# Designing a nanobody against a bacterial DUF3846 protein

The target is a bacterial DUF3846 domain-containing protein, possibly just one domain of it. The site spans several strands with neighbouring helices and loops, mixing hydrophobic, polar and charged side chains.

Target sequence: MKAILIDPRGKPPVSEIDVVNELEPLQKIVGGYLEAHRLESGDLLLVDEDYNMKANPKFKGKFDIKWVVRPGRTRTDIFGGRGLIVGSKGDNFTDPKLNLLAASRLANIHIS

Starting nanobody: EVQLVESGGGLVEAGGSLRLSCVASGLTSSLNSMAWFRQVPGQEREFVSHIYVNVPLPYYADSVKGRFTISRDNAKNAMYLQMNELKPDDTAVYYCAANIDPRRRLRRPSAYDFWGQGTQVTVSS

Folding the sequences together gives this model.
Amino acid sequence: MKAILIDPRGKPPVSEIDVVNELEPLQKIVGGYLEAHRLESGDLLLVDEDYNMKANPKFKGKFDIKWVVRPGRTRTDIFGGRGLIVGSKGDNFTDPKLNLLAASRLANIHIS
Amino acid sequence: EVQLVESGGGLVEAGGSLRLSCVASGLTSSLNSMAWFRQVPGQEREFVSHIYVNVPLPYYADSVKGRFTISRDNAKNAMYLQMNELKPDDTAVYYCAANIDPRRRLRRPSAYDFWGQGTQVTVSS
């Protein structure tokens, strides 16, 4: 399965990767238990649920990204560590609808 | 407003199984996620399991992983917890919880706005 990785300390910080579409491999990439946020494209942003509670998280840095709280309402939030953008269809993850360029414009990487 | 009603609790011998149900009613079209918590008198509510309504991300507390299975039936607005290989330490009141807006830190009770009345599970040795 293809996914878009947001890694604030990566070079480049936004990249397309191949992932195993299973829970444990996805958790390993993100560095923790996953929480999901809907993007305007209909894709999902997967992030570390407990990032802000960790004294020494495995993956450093932050980014902000606009996401859909509910139909017709969006919010921009700051997320820590890695983010993983995947698509969804029914009960399955799929390749994202976003391409790499669109995802690079959507995610704002915090330099510090 | 969302109302949650649990059922399926009871008395069972160690090694046995129970299936808990939670049915949501009211303004359920905006449900984001549902969870099971449990509580022993005098202790704080303990996370058991969580499921998103529209995302394939079920997950479990380490103490129940491999023994418990969470599932949902979106047509009935219902959530289930299949509990196998029950132990005396699983004895608690089990609560269904839900939220309608996406929340962070979903293993915390504070992430949930709506709670059921609870159903007692008692596991004898």

Nothing here is measured: all structures and effects on binding are computed predictions. Numbering is sequential along each chain rather than by an antibody scheme, and residues belong to the binder unless assigned to the target. Each variant is built on and compared with the reference, the best design so far, which stays until replaced.

## p.Asn54Asp

Problem: What follows from replacing an amide with an acid in CDR2?

Solution: The predicted effect is positive, and this variant becomes the reference. Asn54 only grazes target Arg38 and Gly90, whereas Asp54 makes a backbone hydrogen bond with that arginine. Negative charge plausibly suits this basic neighbour.

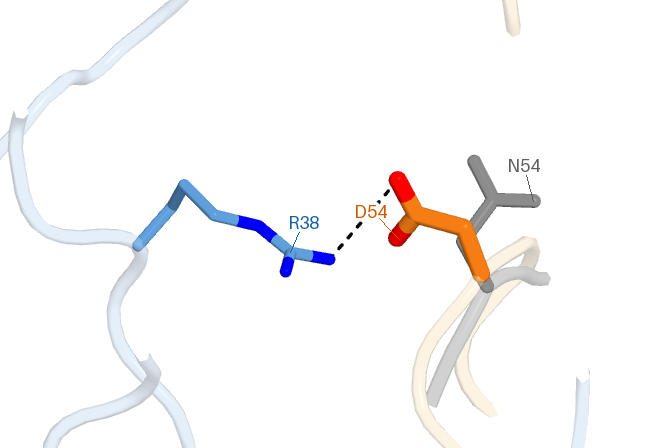
The p.Asn54Asp mutation beside target Arg38, with the old side chain gray, the new one orange and target residues blue. In every panel, a dashed line is a polar contact in that particular model; only those that persist from model to model count as bonds in the text.

## p.Pro58Lys and p.Arg108Leu

Problem: How does lysine in CDR2 fare together with leucine in CDR3?

Solution: The pair has a positive predicted effect, and both carry forward. Position 58 still just brushes target Leu23, and neither residue at 108 holds a lasting contact. The contacts explain nothing, and neither mutation can be credited alone.

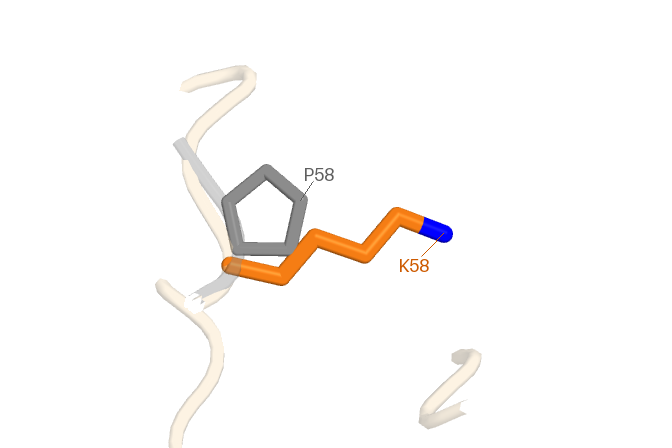
The p.Pro58Lys mutation, with no target residue near enough to draw.

## p.Leu106Asn and p.Arg107Asn

Problem: What do adjacent asparagines do in CDR3?

Solution: Their predicted effect is negative. Position 106 keeps its backbone hydrogen bond to target Glu49, but Asn107 loses arginine's packing on target Tyr33 and salt bridges to target Glu49 and Asp50. Arg105 picks up the latter bridge. Lost charge pairing may matter, though the mutations are not separated.

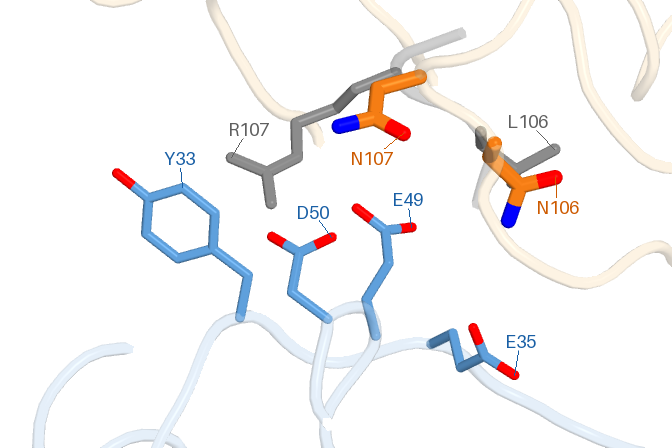
The p.Leu106Asn and p.Arg107Asn mutations with target Tyr33, Glu35, Glu49 and Asp50.

## p.Arg105Ser

Problem: What happens when this CDR3 arginine shrinks to serine?

Solution: The predicted effect is negative. The backbone hydrogen bond to target Glu35 survives, but packing against target Met53 goes, as does Arg104's against target His37. Serine probably lacks the reach, and brings no positive charge to an acidic area.

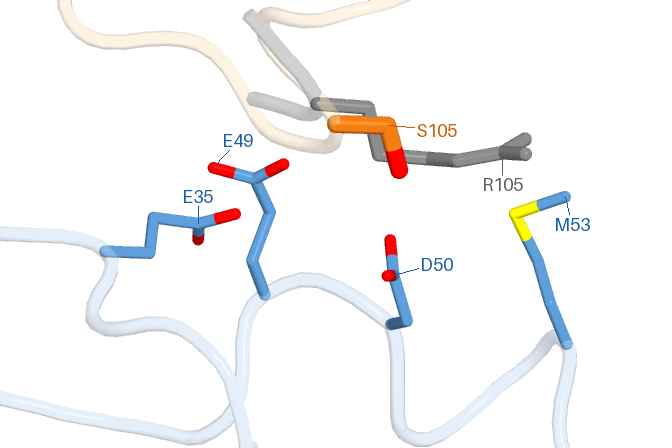
The p.Arg105Ser mutation with target Glu35, Glu49, Asp50 and Met53.

## p.Tyr52Asp

Problem: How does aspartate compare with this CDR2 tyrosine?

Solution: Here the predicted effect is negative. Tyr52 rests on target Ala36 and hydrogen-bonds to its backbone; Asp52 does neither. Aspartate is probably too short, and normally cannot donate a side-chain hydrogen bond.

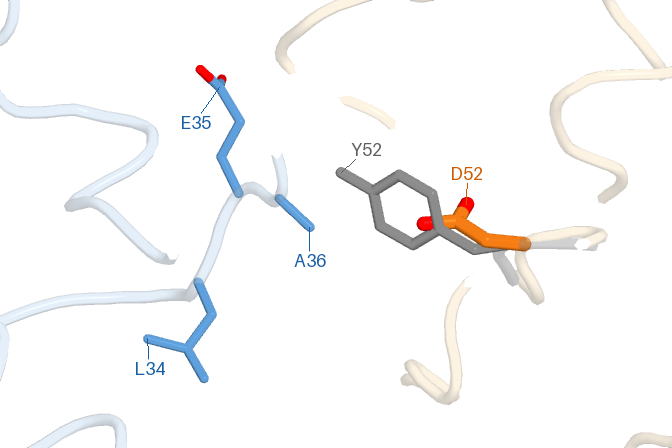
The p.Tyr52Asp mutation with target Leu34, Glu35 and Ala36.

## p.Val55Trp

Problem: What does a large aromatic side chain do at this CDR2 position?

Solution: Tryptophan's predicted effect is negative. Valine contacts target Ala36, Leu44 and Phe93; tryptophan trades Phe93 for target Arg38, and Asp54 loses its hydrogen bond there. The bulk may disturb the loop's seating.

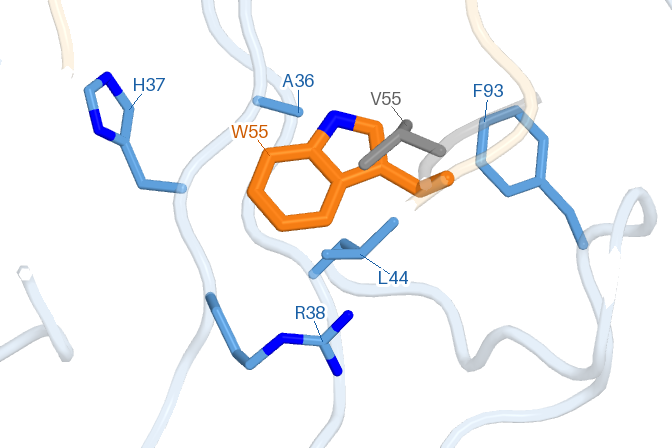
The p.Val55Trp mutation with target Ala36, His37, Arg38, Leu44 and Phe93.

## p.Asp101Gly

Problem: What comes of removing this CDR3 side chain?

Solution: The predicted effect is roughly neutral, so the reference stays. Asp101 only skims target Arg70, and glycine has no persistent contact, suggesting the side chain contributes little. Elsewhere, Arg105 gains a salt bridge to target Asp50 while Val55 leaves target Phe93.

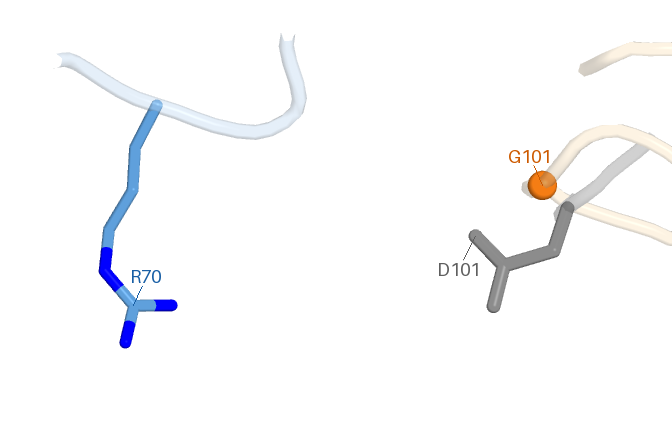
The p.Asp101Gly mutation beside target Arg70.

## p.Val55Phe

Problem: How does phenylalanine fare at this CDR2 position?

Solution: The predicted effect is negative. Like tryptophan, it exchanges target Phe93 for target Arg38, and Asp54's hydrogen bond disappears. The repeated pattern suggests a space better suited to a compact side chain.

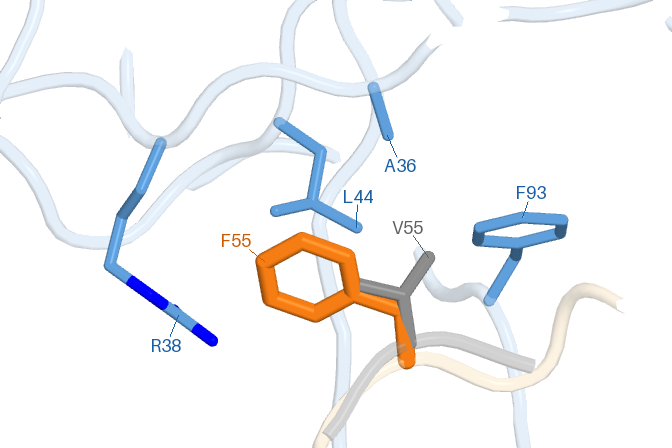
The p.Val55Phe mutation with target Ala36, Arg38, Leu44 and Phe93.

## p.Leu57Asp

Problem: What follows from giving this CDR2 position a charge?

Solution: The predicted effect is strongly negative. Leu57 nestles against target Leu34 and Phe93, while the variant cannot be reliably placed on the target. Burying a carboxylate in that hydrophobic patch is probably costly.

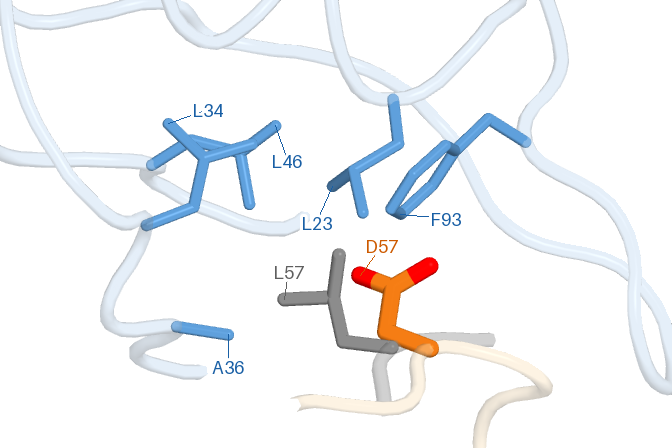
The p.Leu57Asp variant laid onto the earlier design's pose, with target Leu23, Leu34, Ala36, Leu46 and Phe93.

## p.Arg104Trp

Problem: How does tryptophan compare with this CDR3 arginine?

Solution: It has a large negative predicted effect. Trp104 still lies against target Glu35 and Phe79, but loses the Glu35 salt bridge and contact with target His37. A rigid, uncharged ring may fit poorly beside this acidic surface.

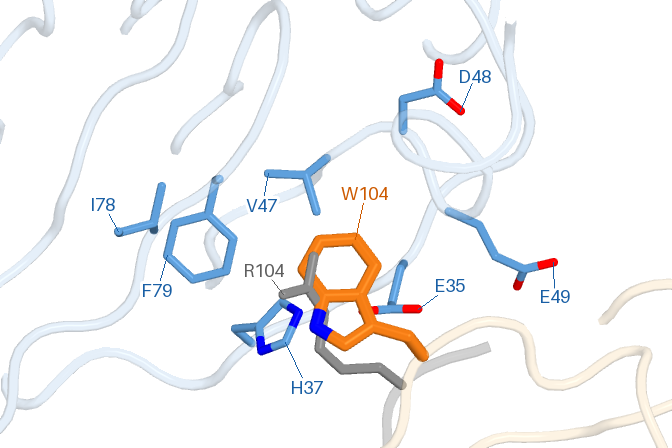
The p.Arg104Trp mutation with target Glu35, His37, Glu49 and Phe79.

## p.Tyr59Thr

Problem: What does exchanging this CDR2 tyrosine for threonine do?

Solution: The predicted effect is negative. Tyr59 packs against target Leu23, Tyr33 and Leu34 and hydrogen-bonds to the last one's backbone. Threonine, presumably too short, keeps none of this. Other contacts also slip, although Asp54 gains a salt bridge to target Arg38.

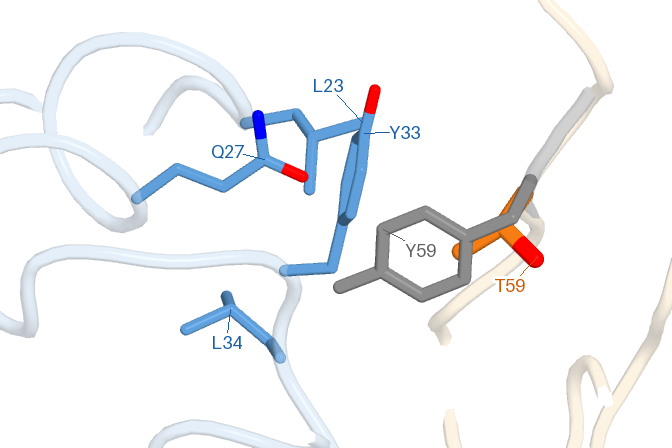
The p.Tyr59Thr mutation with target Leu23, Gln27, Tyr33 and Leu34.

## p.Lys58Tyr and p.Arg107Leu

Problem: What happens when CDR2 and CDR3 each give up a positive charge?

Solution: Together, their predicted effect is negative. Tyr58 settles against target Leu23, which Tyr59 leaves. Leu107 touches target Glu49 but loses both salt bridges and the contact with target Tyr33. Those losses are a plausible cause, though neither mutation is isolated.

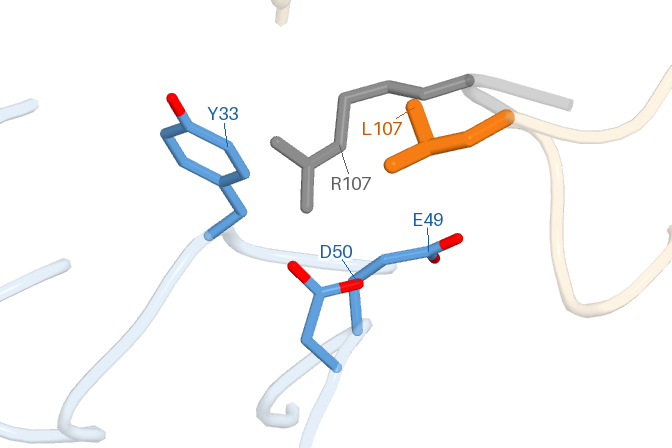
The p.Arg107Leu mutation with target Tyr33, Glu49 and Asp50.

## p.Arg104Lys

Problem: What comes of swapping one basic residue for another in CDR3?

Solution: The predicted effect is positive, making this the reference. Lys104 gives up arginine's contacts, including the salt bridge to target Glu35, and only grazes target Glu49. However, Pro102 and Arg103 now meet target His37, and Arg105 pairs with target Asp50. Lysine may let the loop resettle while retaining charge; the lost bridge alone seems unlikely to explain tryptophan's result.

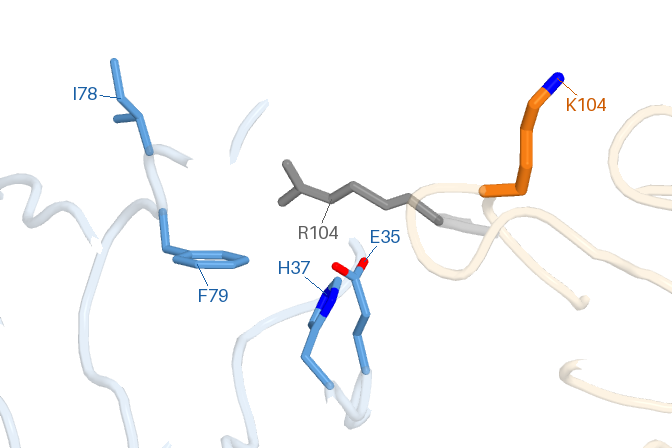
The p.Arg104Lys mutation with target Glu35, His37, Ile78 and Phe79.

## p.Pro102Leu and p.Arg105Phe

Problem: How do these hydrophobic substitutions affect CDR3?

Solution: The combined predicted effect is strongly negative. Leu102 loses proline's contact with target His37. Phe105 keeps target Met53, but loses target Glu49 and the salt bridge to target Asp50. Altered loop shape, lost charge or both could be responsible.

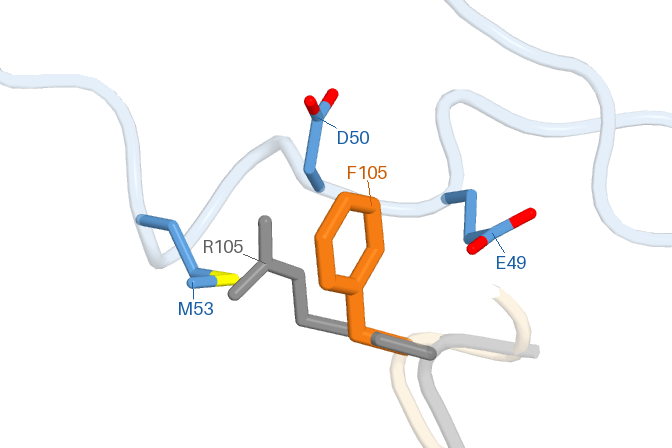
The p.Arg105Phe mutation with target Glu49, Asp50 and Met53.

## p.Tyr59Ile and p.Arg107Leu

Problem: What do aliphatic side chains do at these CDR2 and CDR3 positions?

Solution: A large negative effect is predicted. Both still touch target Tyr33, but Ile59 loses target Leu23 and the hydrogen bond to target Leu34, while Leu107 forfeits both salt bridges. Hydrophobic contact apparently cannot replace these polar interactions, though each mutation's share is unknown.

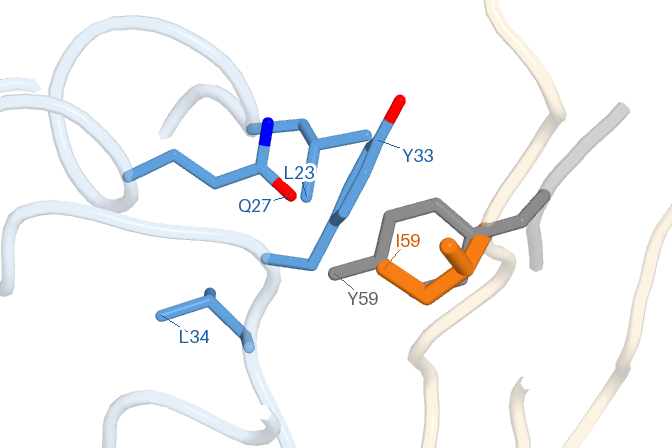
The p.Tyr59Ile mutation with target Leu23, Gln27, Tyr33 and Leu34.

## p.Val53Trp and p.Asp101Glu

Problem: What follows from enlarging a side chain in both CDR2 and CDR3?

Solution: The predicted effect is strongly negative. Neither position holds a target contact before or after. Pro102 and Arg103 leave target His37, while framework Arg72 gains a salt bridge to target Asp91. An indirect change in loop shape is possible, but the contacts leave the cause unresolved.

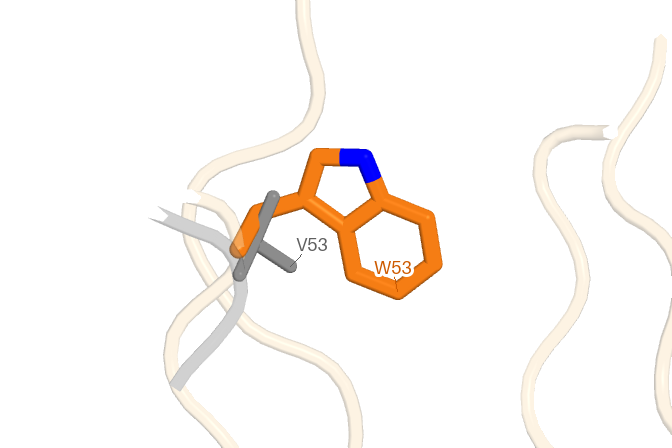
The p.Val53Trp mutation, with no target residue within drawing range.

## p.Tyr52Arg

Problem: How does arginine compare with this CDR2 tyrosine?

Solution: Its predicted effect is positive, and the mutation is kept. Arg52 preserves the packing and hydrogen bond to target Ala36. Tyr59 gains packing and a hydrogen bond with target Gln27, while Val55 leaves target Ala36 and Phe93. Unlike aspartate, arginine shares tyrosine's reach and donor ability, which may explain its fit, though not clearly its advantage.

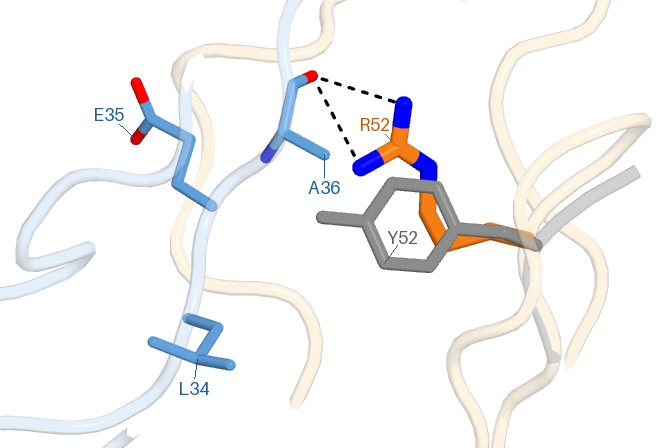
The p.Tyr52Arg mutation with target Leu34, Glu35 and Ala36.

## What this target wants

The best design carries p.Tyr52Arg, p.Asn54Asp, p.Pro58Lys, p.Arg104Lys and p.Arg108Leu. Its predicted effect relative to the start is strongly positive, and its interface is modelled with confidence.

Final nanobody: EVQLVESGGGLVEAGGSLRLSCVASGLTSSLNSMAWFRQVPGQEREFVSHIRVDVPLKYYADSVKGRFTISRDNAKNAMYLQMNELKPDDTAVYYCAANIDPRKRLRLPSAYDFWGQGTQVTVSS

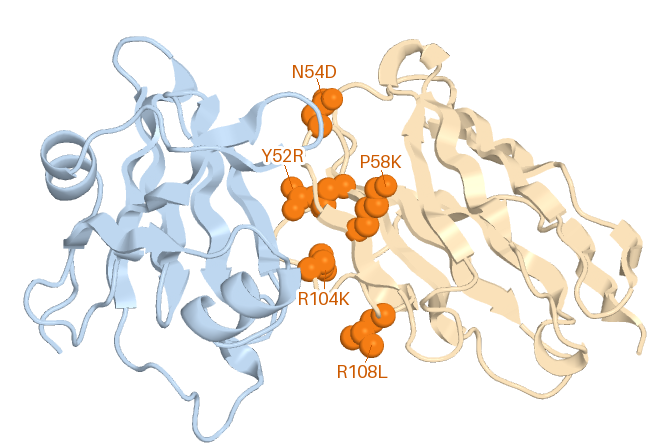
The whole final complex, with the target pale blue, the binder pale orange and side chains differing from the start as orange spheres.

In CDR2, the predictions favor a long hydrogen-bond donor at 52 for the backbone of target Ala36, and aspartate at 54 near target Arg38. Compact Val55 and hydrophobic Leu57 cover target Leu44, Leu34 and Phe93, alongside Pro56, which is never varied. Tyr59 supplies both a ring and a hydroxyl around target Leu23, Gln27, Tyr33 and Leu34.

In CDR3, they favor positive charge: lysine at 104, and arginines at 105 and 107 facing target Asp50 and Glu49, although the evidence for 107 comes only from paired mutations. Pro102 and Arg103 rest on target His37, and Leu106 contributes a backbone hydrogen bond.

The predictions argue against aspartate at 52 or 57, aromatic bulk at 55 or 104, shortening Tyr59, and stripping charge from the residues facing the target's acidic patch.